Q: The target is a putative transcriptional regulator from Saccharomonospora, possibly just one domain of it, and the binder is a nanobody. How does the starting design sit, and on what kind of evidence?
Target sequence: METSQLLKGVLDLAVLAVLRHDDGYGYDVVRRLRQAGLDDVGDASVYGTLRRLYKAGLLTTYVVASEEGPHRKYYGLNELGRERLAGSVKTWRGFAATMERLLGENS
Starting design: QVQLVESGGGLVQPGGSLRLSCAASRSSSIMLIAGWYRQAPGKERESVASHDAEGDTIYADSVKGRFTISRDNAKNTVYLQMNSLKPEDTAVYYCTTEWKGEEGSSWGQGTQVTVSS

Here is the predicted structure of the unmutated complex.
Amino acid sequence: METSQLLKGVLDLAVLAVLRHDDGYGYDVVRRLRQAGLDDVGDASVYGTLRRLYKAGLLTTYVVASEEGPHRKYYGLNELGRERLAGSVKTWRGFAATMERLLGENS
Amino acid sequence: QVQLVESGGGLVQPGGSLRLSCAASRSSSIMLIAGWYRQAPGKERESVASHDAEGDTIYADSVKGRFTISRDNAKNTVYLQMNSLKPEDTAVYYCTTEWKGEEGSSWGQGTQVTVSS
């Protein structure tokens, strides 16, 4: 398993999870990921993930009109995105339980 | 706060071109998003273009295909290339930006663009 594929898979799930609660613009998603403890994730990686998830049909986008600053593109989960998140959470929990058994057998 | 200075406005004939610049006078941060607004006399301020941190651009329908927003992050400068100018483009043009680690938007003082024969 290549490190880049693992990181990509983890970041996809994390971005979907962040957007589950509230829609967000690109930097807002970055901030929320870091607040959750993913401090090592770069801005560009998050932006690339948002674009990839959007192109995969998992996100909607819209522009928030404002007189108080630049217009921003927001991302939200669509129904397919919510389904992908739910399935991915189940897969992750099964994987994590297996890994915990393998890694914690001597502790 | 970041201070913004617009330049490049002026008087131009219909069909002409102008390039507006917006330079941050002092900044120790990274520009997240930039935009241009305009306000004609007696009208509400309207968004013209924005260039977000992801590299995506958003244009008002009235300027799409004629205006191009760009930015030079090394110089902390935002540009608006305005081609095929029309009398309806006459307005004061304002630059606005948001910066990493700072609250809210910074605004320039505006630069006048006049399109008249």
């Amino acid at each position: 398993m290549e490190t880049s594929q693992l990181l990509k898979g983890v970041l996809d799930l994390a971005v979907l999870a962040v957007l589950r609660h509230d829609d967000g613009y690109g930097y807002d998603v970055v901030r929320r990921l870091r607040q959750a403890g993913l401090d090592d994730v770069g801005d560009a990686s998050v932006y690339g993930t948002l674009r990839r998830l959007y192109k995969a049909g998992l996100l909607t986008t819209y522009v928030v009109a404002s007189e108080e600053g630049p217009h921003r593109k927001y991302y939200g989960l669509n129904e397919l995105g919510r389904e992908r998140l739910a399935g991915s959470v189940k897969t992750w929990r099964g994987f994590a339980a297996t890994m915990e058994r393998l890694l914690g057998e001597n502790s | 706060q970041v201070q913004l200075v617009e330049s490049g406005g002026g008087l131009v004939q219909p069909g002409g071109s102008l390039r507006l610049s917006c330079a941050a006078s002092r900044s120790s941060s990274i520009m997240l998003i930039a935009g241009w607004y305009r306000q004609a006399p007696g009208k509400e301020r309207e968004s013209v273009a924005s260039h977000d941190a992801e590299g995506d651009t958003i244009y008002a329908d009235s300027v799409k295909g004629r205006f191009t927003i760009s930015r030079d992050n090394a110089k902390n400068t935002v540009y608006l290339q305005m081609n095929s100018l029309k009398p309806e483009d006459t307005a004061v043009y304002y630059c606005t930006t948001e910066w990493k680690g700072e609250e809210g938007s910074s605004w320039g003082q505006g630069t006048q663009v006049t399109v008249s024969s």

A: Structures and binding effects alike are computed here; nothing has been measured. Residues are numbered sequentially along each chain, not by an antibody scheme.

In the modelled complex, all three of the nanobody's loops meet the target, with help from its framework. In CDR1, binder L32 rests on target Y27, and I33 lies against target P70 and R72. In CDR2, A53 and E54 lean on target Y47, E54 also bonds to R51 and Y75, D56 forms a salt bridge with K73, and I58 covers V63. In CDR3, E98 pairs with target R72, while K100 pairs with D43 but also sits near the like-charged R34. From the framework, Y37 hydrogen-bonds to the backbone of target S66 and G69, and W107 lies on E68.

Q: Take T96→M first, in CDR3. What is the threonine doing?

A: Binder T96 nestles against target G69 and P70. The substitution is predicted to destabilize the complex, so the starting design remains the incumbent. The model can't place the methionine with any certainty, so no new contacts can be read. Methionine is longer than threonine, and the likely trouble is fitting that extra length beside the loop.

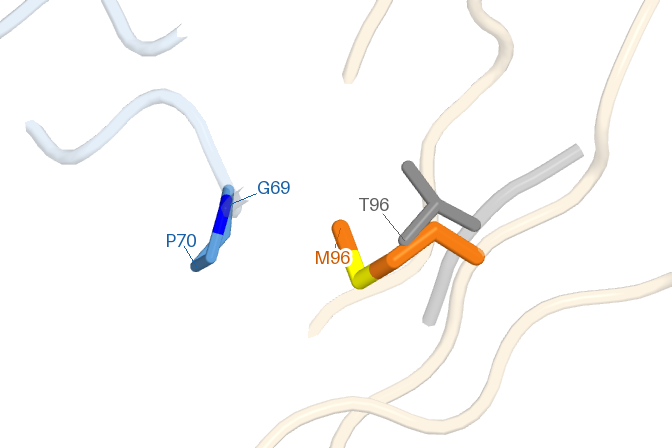
T96→M beside target G69 and P70, with the old side chain in gray, the new one in orange and the target's residues in blue. The close-ups each come from a single predicted structure, whose polar contacts are dashed; only those that persist from model to model count as bonds in the text.

Q: The next step stays in CDR3: G101→D. Does a negative charge matter there?

A: Binder G101 has no lasting contact with the target. The complex is predicted to be about as stable with the aspartate as without it, and the incumbent is kept. D101 finds no steady partner either, which probably explains why so little changes.

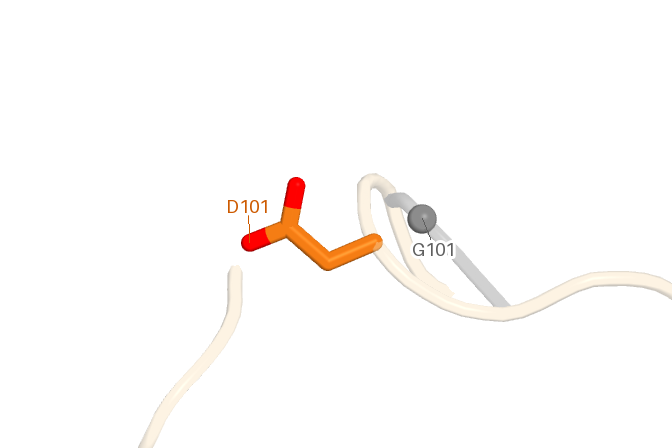
G101→D, with no target residue close enough to be drawn.

Q: Now CDR2, with E54→G. What would the glutamate be giving up?

A: Quite a lot, on paper. Its side chain lies against target Y47 and Y75 and it hydrogen-bonds to Y75, while its backbone bonds to R51. Even so, the substitution is predicted to stabilize the complex, and the G54 design becomes the incumbent. The backbone bond to R51 survives, binder D56 picks up a hydrogen bond to target Y75, and I58 now reaches H71. Perhaps removing the bulky side chain leaves its neighbors room to settle closer.

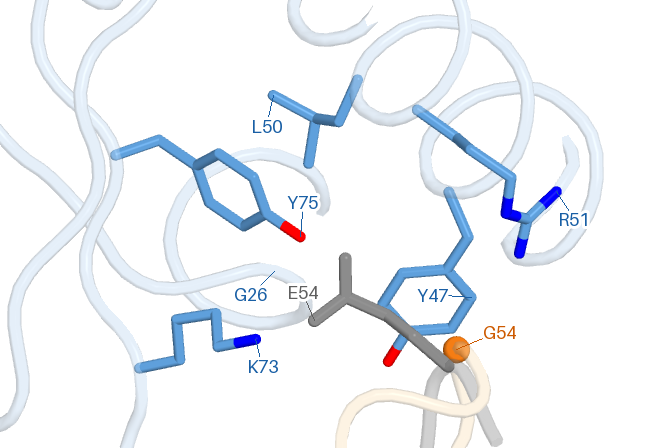
E54→G near target G26, Y47, L50, R51, K73 and Y75.

Q: On that design, S50→A + T57→P, both in CDR2. What do these two hold?

A: The side chain of binder S50 hydrogen-bonds to the backbone of target H71, whereas T57 only grazes K73. The pair is predicted to destabilize the complex, and the incumbent stands. Neither new residue is placed reliably. Alanine has no hydroxyl with which to keep the serine's bond, a likely part of the loss, but the proline arrives in the same step and its share can't be separated.

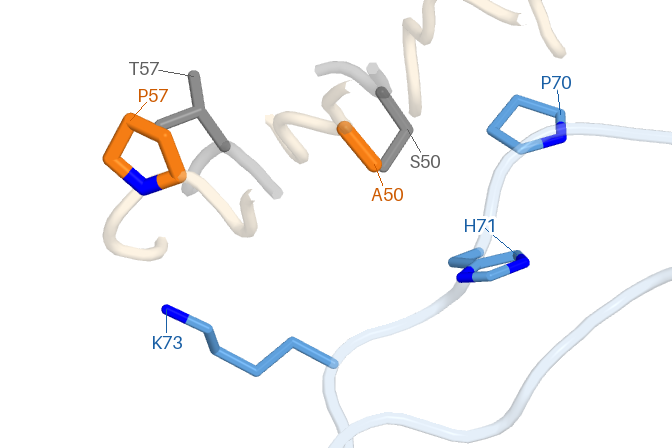
S50→A + T57→P near target P70, H71 and K73.

Q: Then I33→V in CDR1, one greasy residue for a slightly smaller one?

A: Binder I33 lies against target P70 and the side of R72. Trimming it is predicted to destabilize the complex, so the isoleucine stays in the incumbent. V33 still meets P70 but no longer reaches R72. Valine is one carbon shorter, and that missing reach is the probable cost.

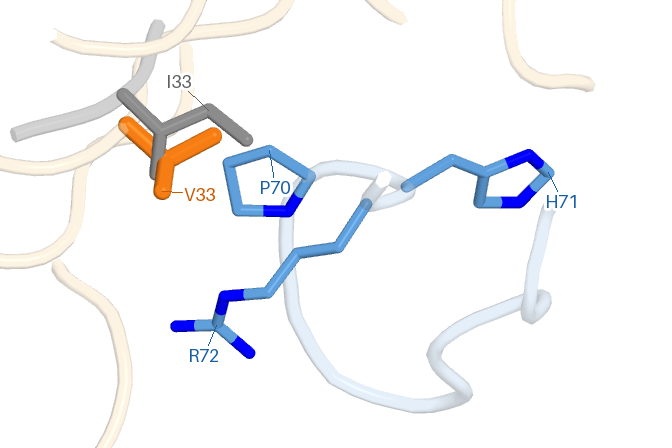
I33→V near target P70, H71 and R72.

Q: Back in CDR2, what about A53→I, a move towards more bulk?

A: The small A53 of the binder sits on target Y47. The larger residue is predicted to stabilize the complex, and the I53 design is the new incumbent. Curiously, the isoleucine's own contacts, with target Y27, D43 and Y47, are light. The clearer gains are next door: binder D52 now hydrogen-bonds to Y47 and lies against it, and D56 meets Y47 too. The benefit may therefore come mostly through how the loop settles.

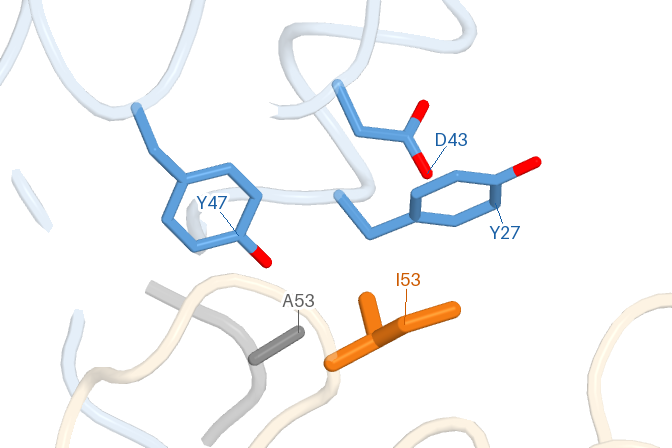
A53→I near target Y27, D43 and Y47.

Q: If isoleucine is there, how does I53→L compare? The two have the same number of atoms.

A: In the incumbent, binder I53 lightly touches target Y27, D43 and Y47. Leucine is predicted to destabilize the complex strongly, and I53 is retained. L53 actually presses more firmly on D43 and Y47, yet D52 loses its hydrogen bond to Y47, D56 loses its contact with Y47, and the backbone of T57 loses its bond to K73. Since size and greasiness barely differ, the shape of the side chain is the likelier culprit, acting through those neighbors.

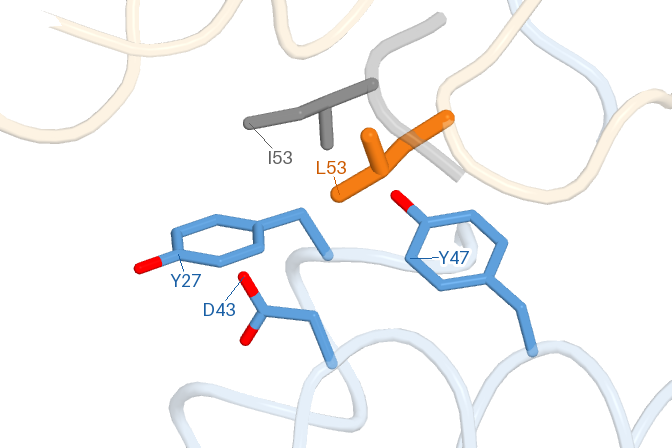
I53→L near target Y27, D43 and Y47.

Q: The next step touches two acids: D56→N in CDR2 + E98→K in CDR3. What are they paired with?

A: Binder D56 now forms a salt bridge with target R51, hydrogen-bonds to Y75, and lies against Y47, K73 and Y75. Binder E98 has a salt bridge with R72 and rests on P70. Together, the substitutions are predicted to destabilize the complex by a wide margin, and the incumbent keeps both acids. Neither replacement is placed with confidence. Asparagine carries no charge and lysine carries the wrong one for a basic surface, which fits the result, though the two effects can't be told apart.

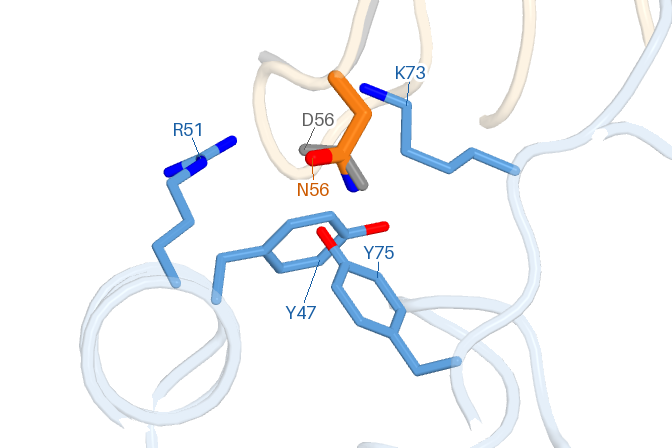
D56→N, laid onto the earlier design's pose, near target Y47, R51, K73 and Y75.

Q: And K100→L + G101→R, side by side in CDR3?

A: Binder K100 lies on target Y27 and forms a salt bridge with D43; G101 still has no steady contact. The pair is predicted to stabilize the complex, and the design with L100 and R101 becomes the incumbent. L100 keeps the contact with Y27 and gives up the salt bridge, while R101 finds no steady partner. One plausible reason is that leucine suits the tyrosine without bringing a positive charge near target R34. The arginine's share remains unknown.

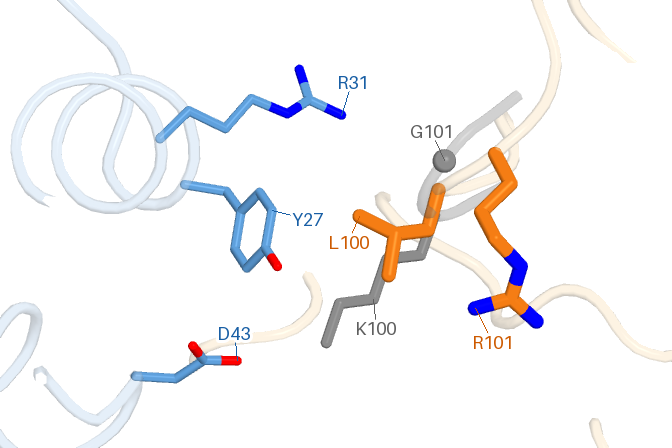
K100→L + G101→R near target Y27, R31 and D43.

Q: CDR2 again, with D56→V + I58→R. What is at stake this time?

A: Binder D56 has its salt bridge with target R51, its hydrogen bond to Y75, and contacts with Y47 and K73. Binder I58 lies across V63, H71, R72 and K73. The double substitution is predicted to be strongly destabilizing, so neither change is carried forward. The model finds no trustworthy place for either residue. Valine removes a negative charge and arginine adds a positive one, both unhelpful beside R72 and K73, but the step doesn't show which hurts more.

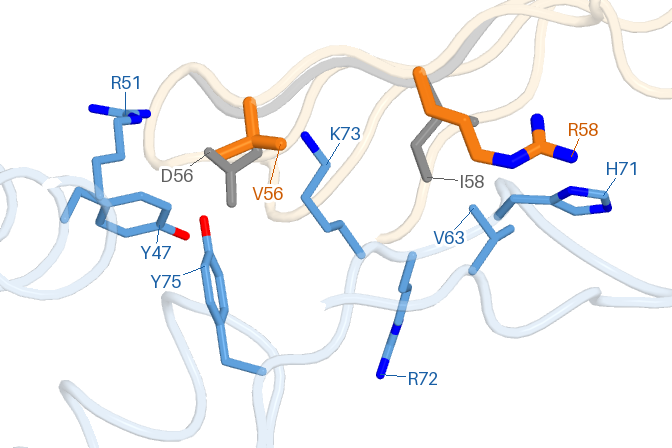
D56→V + I58→R, laid onto the earlier design's pose, near target Y47, R51, V63, H71, R72, K73 and Y75.

Q: S50 comes up again, this time alone, as S50→R. Could a longer polar residue do the serine's job?

A: The job is the side chain's hydrogen bond to the backbone of target H71. Arginine is predicted to destabilize the complex severely, and the serine stays in the incumbent. R50 has no reliable placement, so its contacts can't be compared. Arginine is far larger than serine, and a spot that suits the small residue probably can't take it.

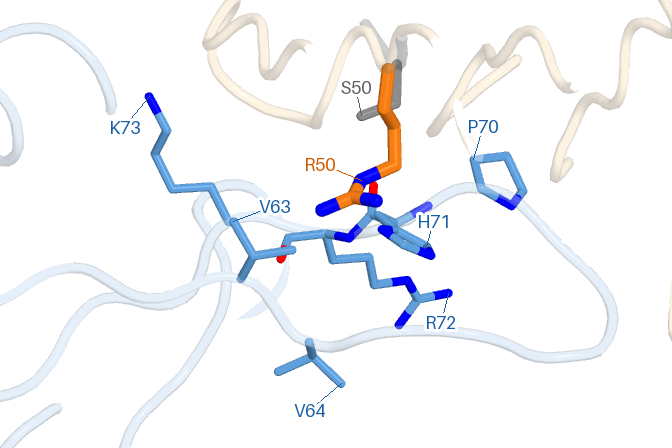
S50→R, laid onto the earlier design's pose, near target V63, V64, P70, H71, R72 and K73.

Q: In CDR1, what happens with L32→D?

A: Binder L32 rests on two target tyrosines, Y25 and Y27. Putting an acid there is predicted to destabilize the complex greatly, and the incumbent is unchanged. D32 is not placed with any confidence. Aspartate is short and charged, so it is likely a poor substitute for a greasy side chain lying on aromatic rings.

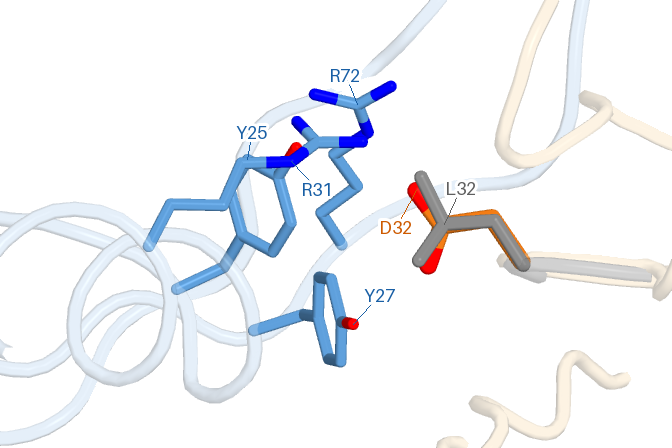
L32→D, laid onto the earlier design's pose, near target Y25, Y27, R31 and R72.

Q: Next, I53→Y + G55→V in CDR2. Would an aromatic residue suit this patch of tyrosines?

A: Binder I53 now lies on target Y27, and G55 makes only a passing contact with R51. The pair is predicted to be heavily destabilizing, leaving I53 and G55 in the incumbent. Neither new side chain settles into a dependable position. Both are bulkier than what they replace, so crowding is a fair guess, but this step can't say at which position.

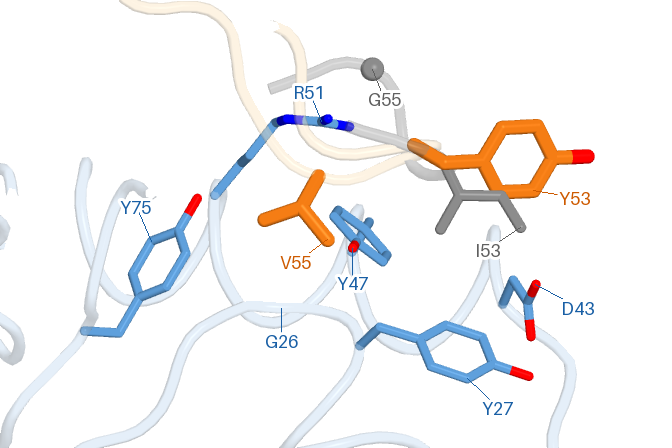
I53→Y + G55→V, laid onto the earlier design's pose, near target G26, Y27, D43, Y47, R51 and Y75.

Q: L100→R puts a positive charge back in CDR3. Does it matter?

A: Binder L100 lies on target Y27. The arginine is predicted to destabilize the complex, and leucine holds its place in the incumbent. R100 does hydrogen-bond to Y27, but it sits close to the like-charged R34, and the T57 backbone bond to target K73 disappears. Repulsion from R34 is the likely reason.

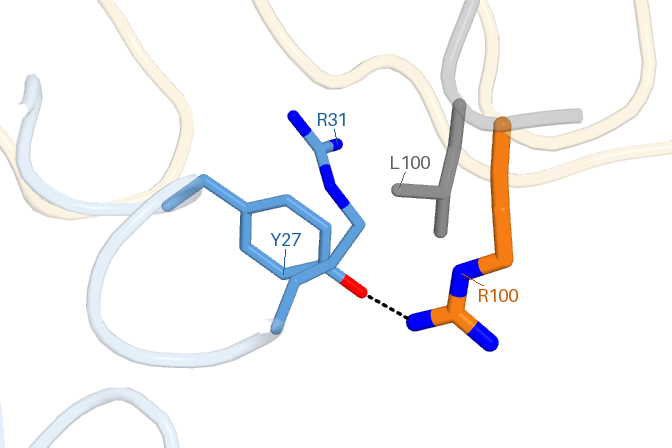
L100→R near target Y27 and R31.

Q: And G55→Q, now without a partner?

A: Binder G55 just brushes target R51. Glutamine is predicted to destabilize the complex sharply, so the glycine is kept. Q55 touches R51 no more firmly, while D56 loses its contact with K73 and the T57 backbone loses its bond there. A side chain at this position probably disturbs the loop around it.

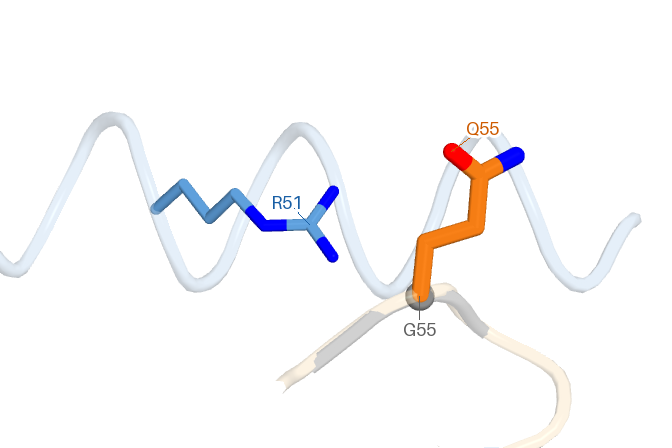
G55→Q near target R51.

Q: What of M31→I in CDR1 + D52→F in CDR2?

A: Binder M31 has no steady contact, but D52 hydrogen-bonds to target Y47 and lies against it. The two together are predicted to destabilize the complex by a large margin, and the incumbent is not replaced. Neither new residue is confidently placed. Phenylalanine's side chain can't hydrogen-bond to Y47, which may be the larger loss, though the isoleucine isn't ruled out.

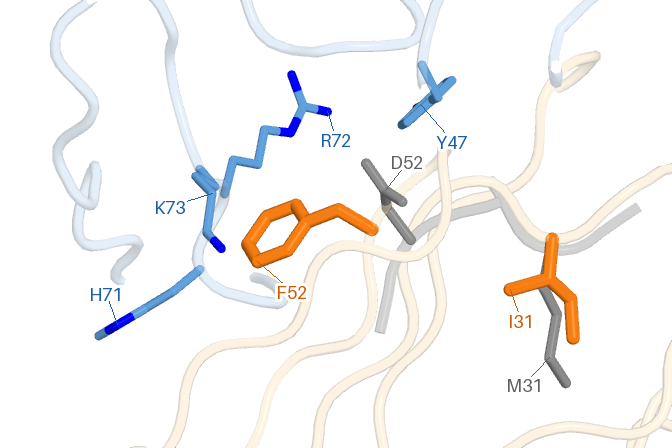
M31→I + D52→F, laid onto the earlier design's pose, near target Y47, H71, R72 and K73.

Q: Which design ends up as the best overall?

A: The one carrying E54→G, A53→I, K100→L and G101→R. It is predicted to stabilize the complex far more than the starting design does, with moderate confidence in the modelled interface.
Final design: QVQLVESGGGLVQPGGSLRLSCAASRSSSIMLIAGWYRQAPGKERESVASHDIGGDTIYADSVKGRFTISRDNAKNTVYLQMNSLKPEDTAVYYCTTEWLREEGSSWGQGTQVTVSS

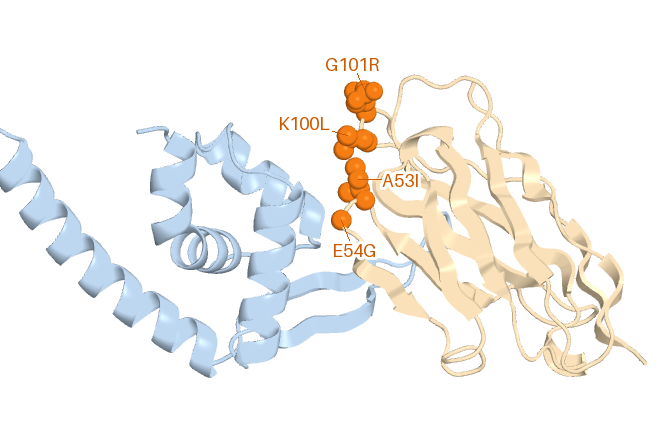
The whole final complex, with the target in pale blue, the binder in pale orange, and the side chains that differ from the start as orange spheres.

Q: So what does this target want from a binder?

A: The predictions favor greasy side chains over the target's tyrosines and loop: leucine at binder 32 on Y25 and Y27, and a full-sized isoleucine at 33 on P70 and R72. At 53, isoleucine beats both alanine and leucine, so shape matters as well as bulk. At 100, leucine is favored over arginine; its edge over lysine is less certain, because G101→R came with it.

The basic patch of R51, R72 and K73 appears to want acids, D56 and E98, with the greasy I58 between them and no added positive charge. These positions were only changed in pairs, so their separate weights are unknown. D52, beside Y47, carries the same doubt.

Small residues matter too. Serine at 50 bonds to the backbone of H71, and arginine there is strongly disfavored. Glycine is favored over glutamate at 54 and over glutamine at 55, and threonine over methionine at 96. Position 101 tolerates aspartate and touches nothing steadily. Framework residues Y37, R45, S47 and W107, along with S105 in CDR3, also contact the target's loop in the final model, but no substitution tests them, so keeping them is simply the cautious choice.